Nanobody mutants against a bacterial UPF0235 protein

The target was the bacterial UPF0235 protein ENN35_05665.

Target sequence: MLHITEKNGGVIFAVRVLPRSSRSEIAGLHGGALKVRITAAPVEGKANEACVACIADFLGVPKSRVEIIAGSTAKNKRLFVAGMTRTQVESRINDL

Starting nanobody, numbered sequentially: EVQLVESGGGLVQAGGSLRLSCVASGITDGLRGMAWYRQPPGNERDWVATILGDVPVYADSVKGRFTVSRDNAKNTLYLQMNSLEPEDTATYYCWDMRREIWGQGTLVTVSS

Folding the sequences together gives this model.
Amino acid sequence: MLHITEKNGGVIFAVRVLPRSSRSEIAGLHGGALKVRITAAPVEGKANEACVACIADFLGVPKSRVEIIAGSTAKNKRLFVAGMTRTQVESRINDL
Amino acid sequence: EVQLVESGGGLVQAGGSLRLSCVASGITDGLRGMAWYRQPPGNERDWVATILGDVPVYADSVKGRFTVSRDNAKNTLYLQMNSLEPEDTATYYCWDMRREIWGQGTLVTVSS
Repeated sequence: MLHITEKNGGVIFAVRVLPRSSRSEIAGLHGGALKVRITAAPVEGKANEACVACIADFLGVPKSRVEIIAGSTAKNKRLFVAGMTRTQVESRINDL
Repeated sequence: EVQLVESGGGLVQAGGSLRLSCVASGITDGLRGMAWYRQPPGNERDWVATILGDVPVYADSVKGRFTVSRDNAKNTLYLQMNSLEPEDTATYYCWDMRREIWGQGTLVTVSS
């Protein structure tokens, strides 16, 4: 399943971003990462903004609580989400 | 090269206050996610507080007593510590989340 690290008062997990999709959505798990479809083109941080927005919406938190901490220019990214626990994230994933 | 230097530690009586600073050098694009940790004598480092953008998050043991903030113009992270208790005695470290670097630490001693 998704590997979630609790650290720094939040959670860290991997995502795989699929740009230029027909809609924004969480598309399941692949290789221990959460697949995220976004409609934005992969240019000038628009993909990053869309990824952050999609994750924030999925988790029910404001975008300001979500930070890309590694892979900002790559499809494989590591995200930090402030103020959440592993159990809370797992609960949302189980509802997919 | 980025370096973090903490300051503001010292000896204070229980119930007192201190303000710690962490100055980041070698930063050209501002601070992002930053955290404070502390290491009590003979123990492991414990997370204290994180600031992400303008969003602070605190460990339960310090909530309501400590306030984390930052001044991006000075590349400086602050920790305002109020109502200090002897259990707050520790070396305090700042940590840069993206760069995964630590400062050298500043010692806080709270006497009863």

Binding was never measured; all structures and effects described here came from a structure prediction model.

The first mutant combined p.Ala35Leu in CDR1 with p.Thr50Met in CDR2, and the model judged it far less likely to bind. Ala35 had only grazed target Asn8, while Thr50 had hydrogen-bonded to that residue's backbone and packed against target Phe80. No reliable pose emerged. Two larger side chains may have crowded Asn8, though their effects could not be separated. The starting design remained the template.

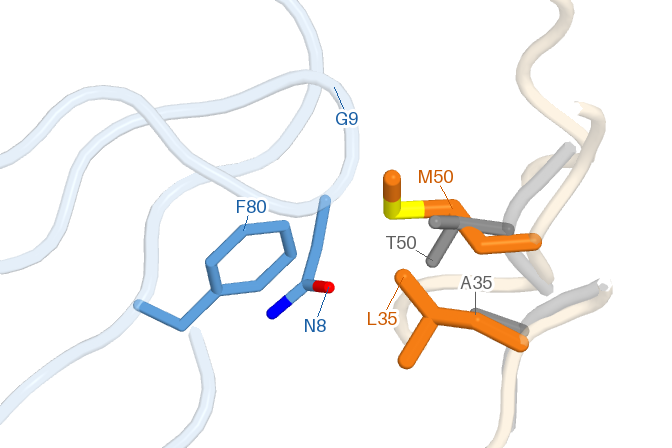
p.Thr50Met and p.Ala35Leu laid onto the earlier pose near Asn8, Gly9 and Phe80, with old side chains gray, new ones orange and target residues blue. These views use one predicted model apiece and draw its polar contacts as dashes; the text goes by what most predictions agree on, which may be fewer bonds.

Pairing p.Arg32His in CDR1 with p.Thr50His also made predicted binding far less likely, and left the placement uncertain. Arg32 had formed a salt bridge with target Glu67, which a shorter, mostly neutral histidine would struggle to keep. At position 50, a ring replaced a compact hydroxyl-bearing side chain. Either could have been responsible.

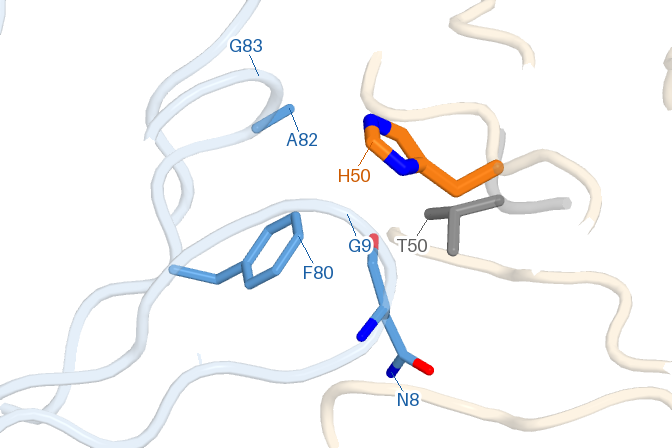
p.Thr50His beside target Asn8, Gly9, Phe80, Ala82 and Gly83.

With p.Thr50Ile alone, the modelled chance of binding fell sharply, and there was no dependable pose. Isoleucine keeps threonine's branching but is larger and lacks the hydroxyl. This suggested that the spot between target Asn8 and Phe80 suited something small and polar.

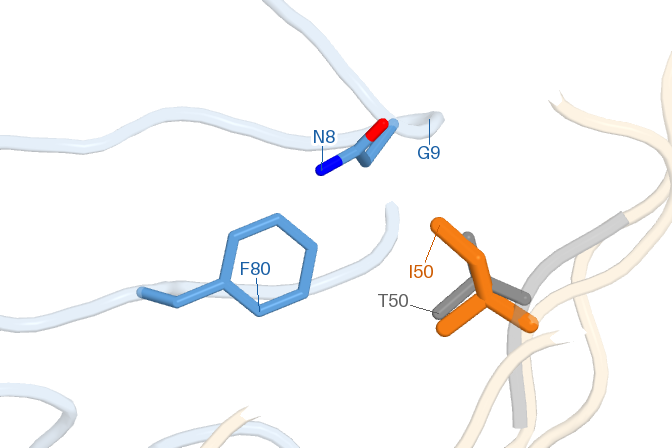
p.Thr50Ile with target Asn8, Gly9 and Phe80.

In CDR3, p.Met97Phe was less likely to bind, by the model. Methionine had lain against target Asn8, Ile69 and Phe80. The mutant could not be placed with confidence, perhaps because a rigid ring fitted poorly where a flexible chain had been.

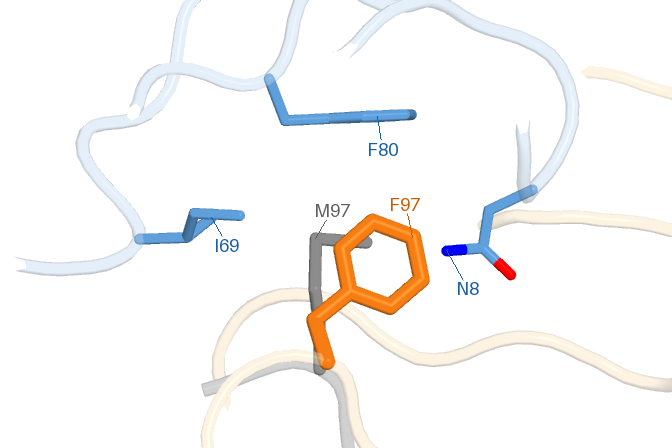
p.Met97Phe among target Asn8, Ile69 and Phe80.

The mutant carrying p.Arg32Trp and, in CDR2, p.Val55Ile came out much less likely to bind in the prediction. Tryptophan removed the charge that had paired with target Glu67, and isoleucine added bulk where valine had touched target Ser64. The lost salt bridge was a plausible cause, but neither mutation was isolated and the pose was unresolved.

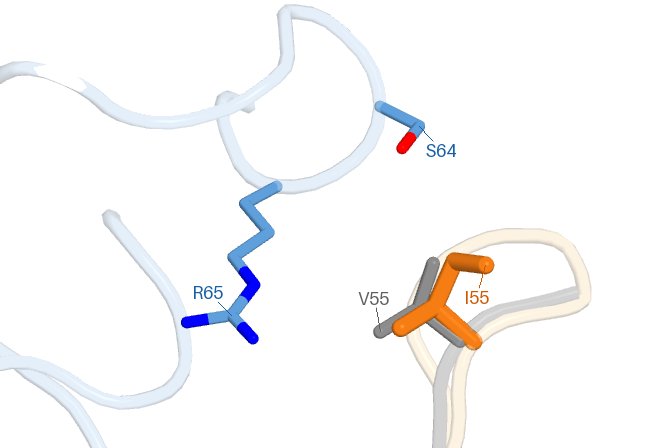
p.Val55Ile laid onto the earlier pose beside target Ser64 and Arg65.

The model rated p.Met97Ile far more likely to bind. Isoleucine kept the packing on target Asn8 and Phe80 and gave up Ile69. New hydrogen bonds appeared elsewhere: from the binder's Gly33 backbone to target Glu67, from framework Tyr37 to the target's Asn8 backbone, and from binder Trp95 to Asn8. The shorter, branched side chain probably let its neighbours settle closer. This mutant became the template.

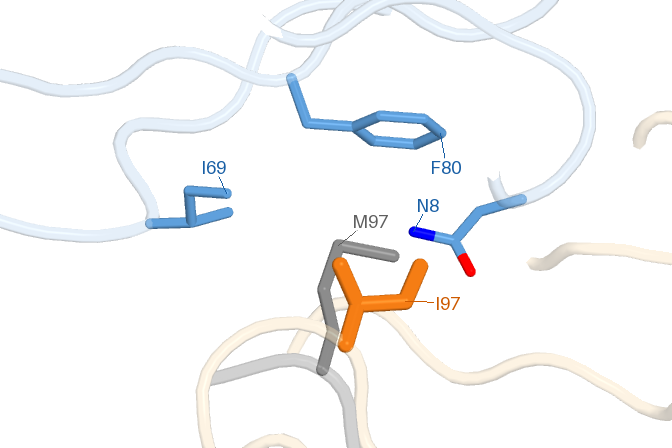
p.Met97Ile among target Asn8, Ile69 and Phe80.

In CDR1, p.Gly30Asn left the predicted likelihood of binding essentially unchanged. Neither residue made steady contact with the target. The backbone hydrogen bond from binder Gly33 to target Glu67 disappeared at little apparent cost, and the mutation was not kept.

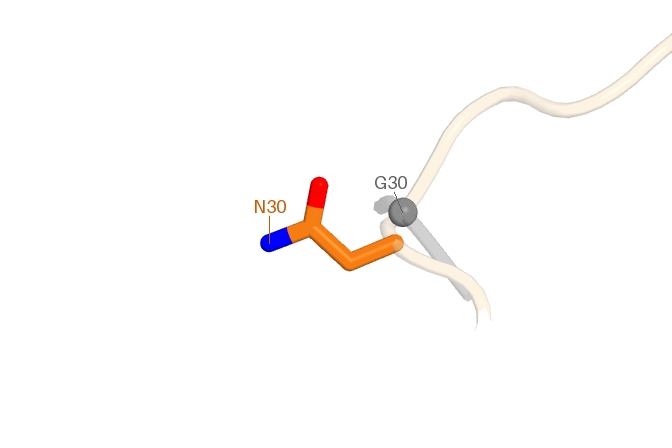
p.Gly30Asn, with no target residue close enough to be drawn.

Binding became far less likely, by the model, with p.Val57Arg in CDR2. Valine had just brushed target Gly9, Ala82 and Gly83, and the mutant had no convincing pose. Those small residues offer no negative charge, so a long cationic side chain may have had neither room nor a partner.

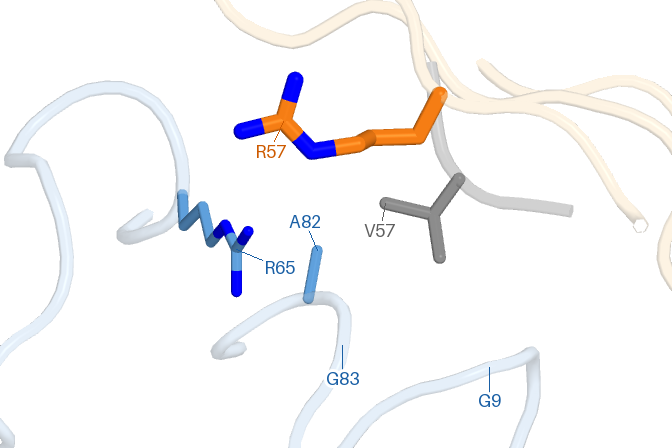
p.Val57Arg near target Gly9, Arg65, Ala82 and Gly83.

The CDR3 mutation p.Trp95Asn was about as likely to bind as the template, according to the model. Tryptophan's hydrogen bond to target Asn8 gave way to a glancing contact. Binder Glu100 gained a salt bridge with target Lys7, while binder Gly33 and Leu52 let go of target Glu67 and Val66, respectively. The indole seemed dispensable, but the template stayed as it was.

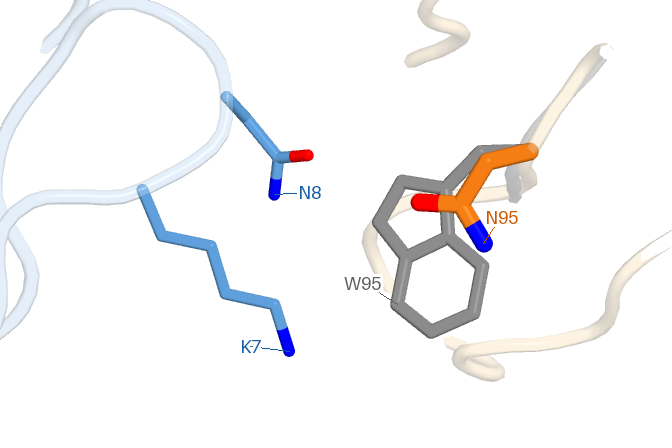
p.Trp95Asn beside target Lys7 and Asn8.

Shortening a CDR3 acid with p.Glu100Asp made the nanobody much less likely to bind in the model, with no trustworthy pose. Glu100 had formed a salt bridge with target Arg78. Aspartate has the same charge but one methylene fewer, so reach may have mattered.

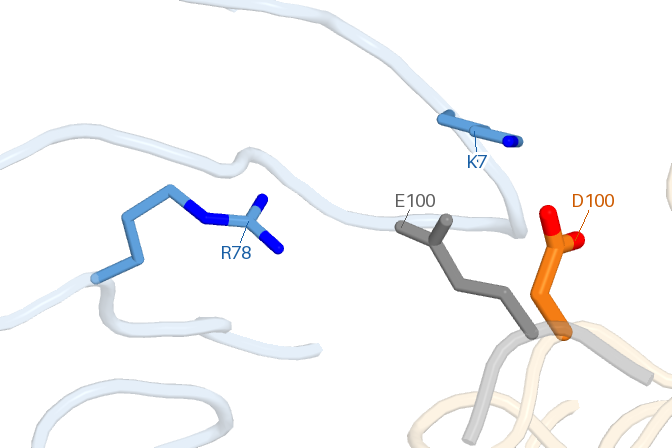
p.Glu100Asp with target Lys7 and Arg78.

For p.Leu52Trp in CDR2, the computed chance of binding dropped steeply. Leucine had rested on target Arg65, Val66, Glu67 and Phe80. The model found no settled arrangement for the mutant, plausibly because the indole was too large to lie against that patch.

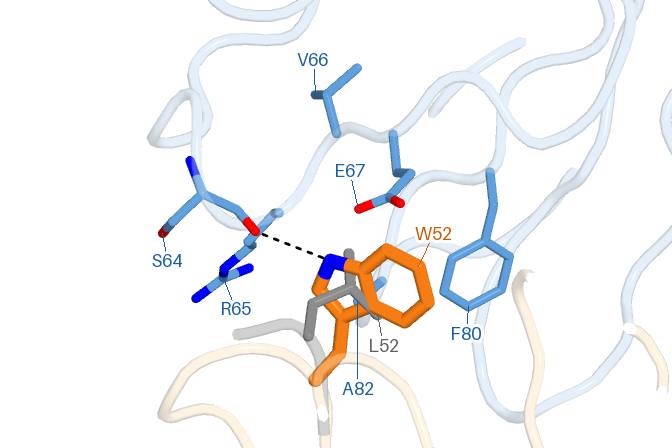
p.Leu52Trp near target Ser64, Arg65, Val66, Glu67, Phe80 and Ala82.

Together, p.Pro56Ala in CDR2 and p.Trp95Tyr were more likely to bind, by the model. Position 56 made no steady target contact before or after, and Tyr95 only skimmed target Asn8, to which tryptophan had hydrogen-bonded. The gain lay elsewhere, in a salt bridge between CDR3 Arg98 and target Glu67. The loops may have adjusted, but neither mutation could be credited alone. Both entered the template.

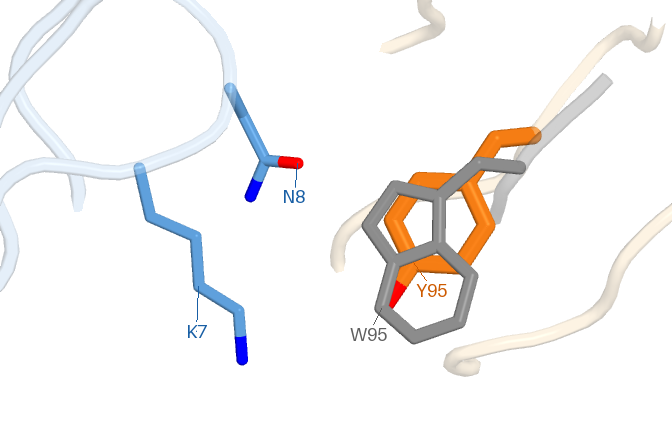
p.Trp95Tyr beside target Lys7 and Asn8.

Trimming one carbon with p.Ile97Val left the binder far less likely to bind in the prediction. Isoleucine had packed on target Asn8 and Phe80, whereas valine held no steady contact. The pose shifted, and binder Leu52 lost target Ala82. Given the methionine and phenylalanine results, this position appeared to need a close match in both size and shape.

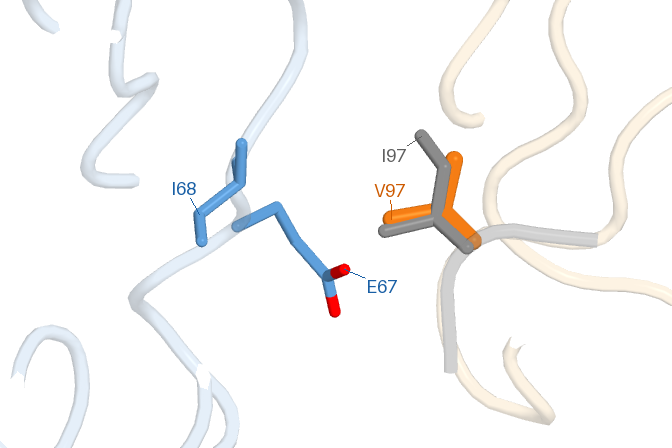
p.Ile97Val with the old binder laid onto the new pose, near target Glu67 and Ile68.

The CDR1 mutation p.Gly33Leu raised the modelled likelihood of binding. Glycine's backbone hydrogen bond to target Glu67 was exchanged for leucine packing on target Phe80. On the binder, Arg32 regained its salt bridge with Glu67, Val55 touched target Ser64 again, and Arg98 hydrogen-bonded to the backbone of target Ile68. Binder Leu52 withdrew from target Val66, Phe80 and Ala82, so Leu33 seemed to take over covering the aromatic ring. It was carried into the template.

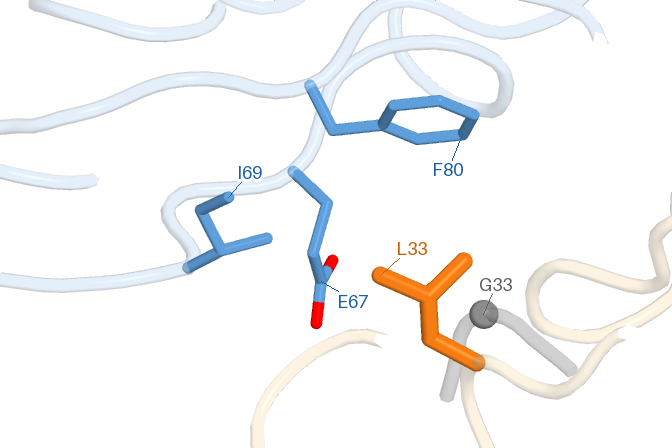
p.Gly33Leu with target Glu67, Ile69 and Phe80.

On this template, p.Thr50His by itself was far less likely to bind, by the model. Histidine kept the hydrogen bond to the target's Asn8 backbone and the packing on Phe80, and also reached target Gly9 and Ala82. Framework Trp47 gained a hydrogen bond to the same backbone, while binder Val55 lost target Ser64. These contacts did not explain so large a drop, though every replacement for Thr50 had been bulkier.

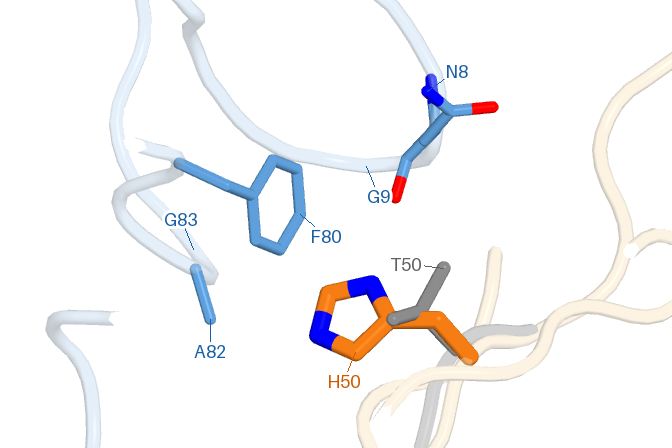
p.Thr50His beside target Asn8, Gly9, Phe80, Ala82 and Gly83.

The model gave p.Leu52Phe a much lower chance of binding. Leucine had packed on target Arg65 and Glu67; phenylalanine lay on Ser64 and Arg65 instead, and binder Val55 lost its contact with Ser64. As with tryptophan, an aromatic ring seemed too big for leucine's place.

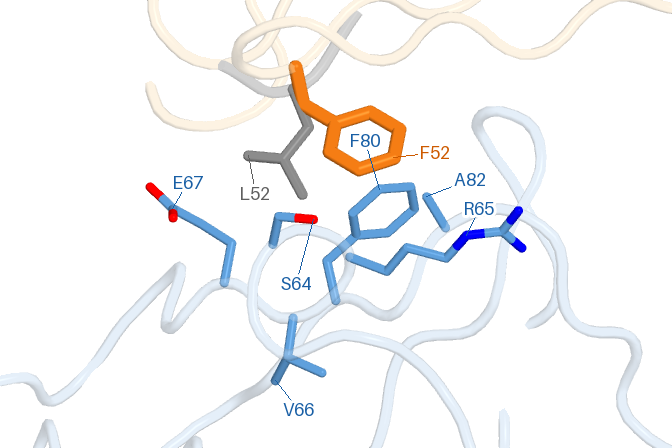
p.Leu52Phe near target Ser64, Arg65, Val66, Glu67, Phe80 and Ala82.

Combining p.Leu52Ile with p.Arg98Trp made predicted binding less likely. Ile52 kept target Arg65 and traded Glu67 for Phe80 and Ala82, while binder Val55 again left target Ser64. Trp98 still packed on target Ile69, but lacked arginine's salt bridge to Glu67 and hydrogen bond to the Ile68 backbone. Those polar losses may have contributed, although the two mutations were not separated.

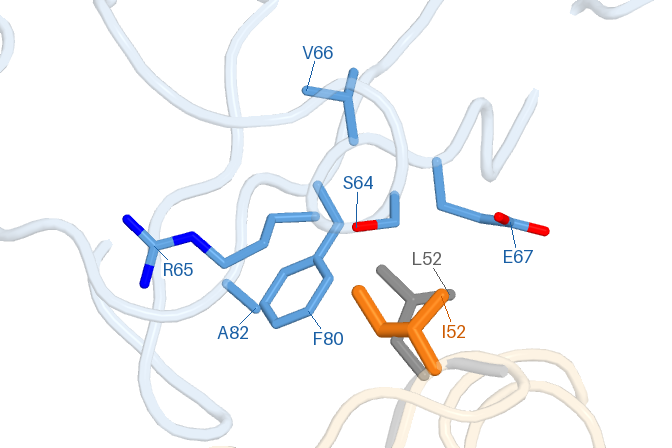
p.Leu52Ile near target Ser64, Arg65, Val66, Glu67, Phe80 and Ala82.

A mutant with p.Leu33Val and p.Arg98Tyr was also less likely to bind, by the model. Val33 remained on target Phe80 and Tyr98 on target Ile69, but both of Arg98's polar contacts vanished. Binder Arg32 stopped packing on target Glu67, and binder Leu52 picked up target Val66. A weaker hold on Glu67 would fit, though the smaller side chain at 33 could share the blame.

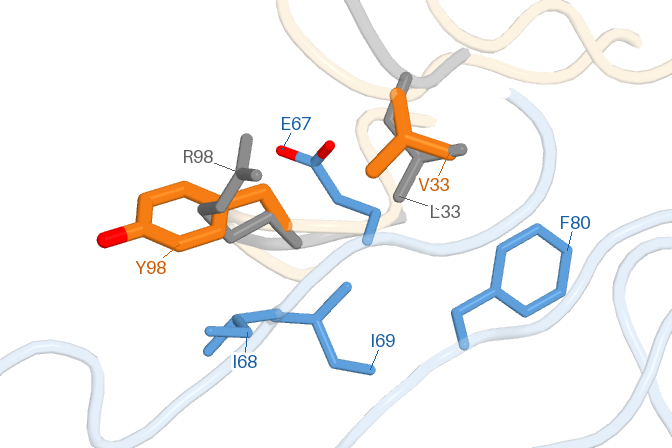
p.Arg98Tyr and p.Leu33Val with target Glu67, Ile68, Ile69 and Phe80.

The best design was therefore the template carrying p.Gly33Leu, p.Pro56Ala, p.Trp95Tyr and p.Met97Ile. By the model, it was far more likely to bind than the starting nanobody, and its interface was confidently predicted.

Final sequence: EVQLVESGGGLVQAGGSLRLSCVASGITDGLRLMAWYRQPPGNERDWVATILGDVAVYADSVKGRFTVSRDNAKNTLYLQMNSLEPEDTATYYCYDIRREIWGQGTLVTVSS

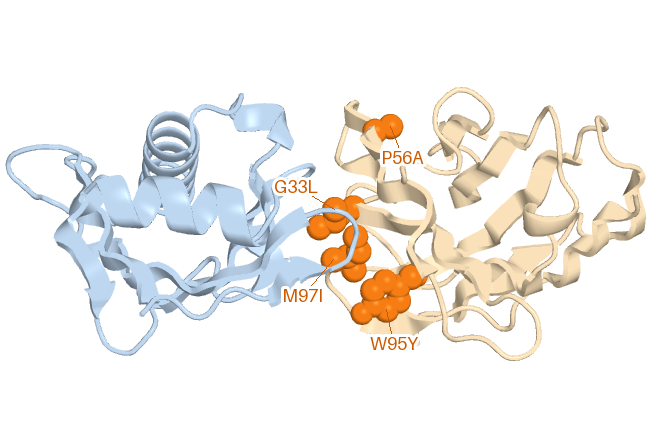
The final complex, with the target pale blue, the binder pale orange and side chains that differ from the start shown as orange spheres.

For this target, the predictions favored a binder that surrounded the loop at Asn8 and Gly9, covered Phe80, and met Glu67 on its strand with positive charge. The binder's Tyr37 and Thr50 hydrogen-bonded to Asn8, while its Trp47 and Ile97 packed there. Position 50 did best as a small, polar threonine, and 97 as isoleucine rather than valine, methionine or phenylalanine. Binder Leu33 and Thr50 covered Phe80, and binder Leu52 and Val55 gave modest aliphatic packing around target Arg65. Binder Arg32 and Arg98 both paired with Glu67, with Arg98 also engaging the target's Ile68 backbone and Ile69, although each arginine was only ever replaced alongside another mutation.

The binder's positions 30 and 95 appeared tolerant. The predictions argued against extra bulk at 50, aromatic rings at 52 or 97, arginine at 57, and shortening Glu100, even though its salt bridge was not among the final contacts. Side chains that fitted closely were favored over those that merely touched more of the target.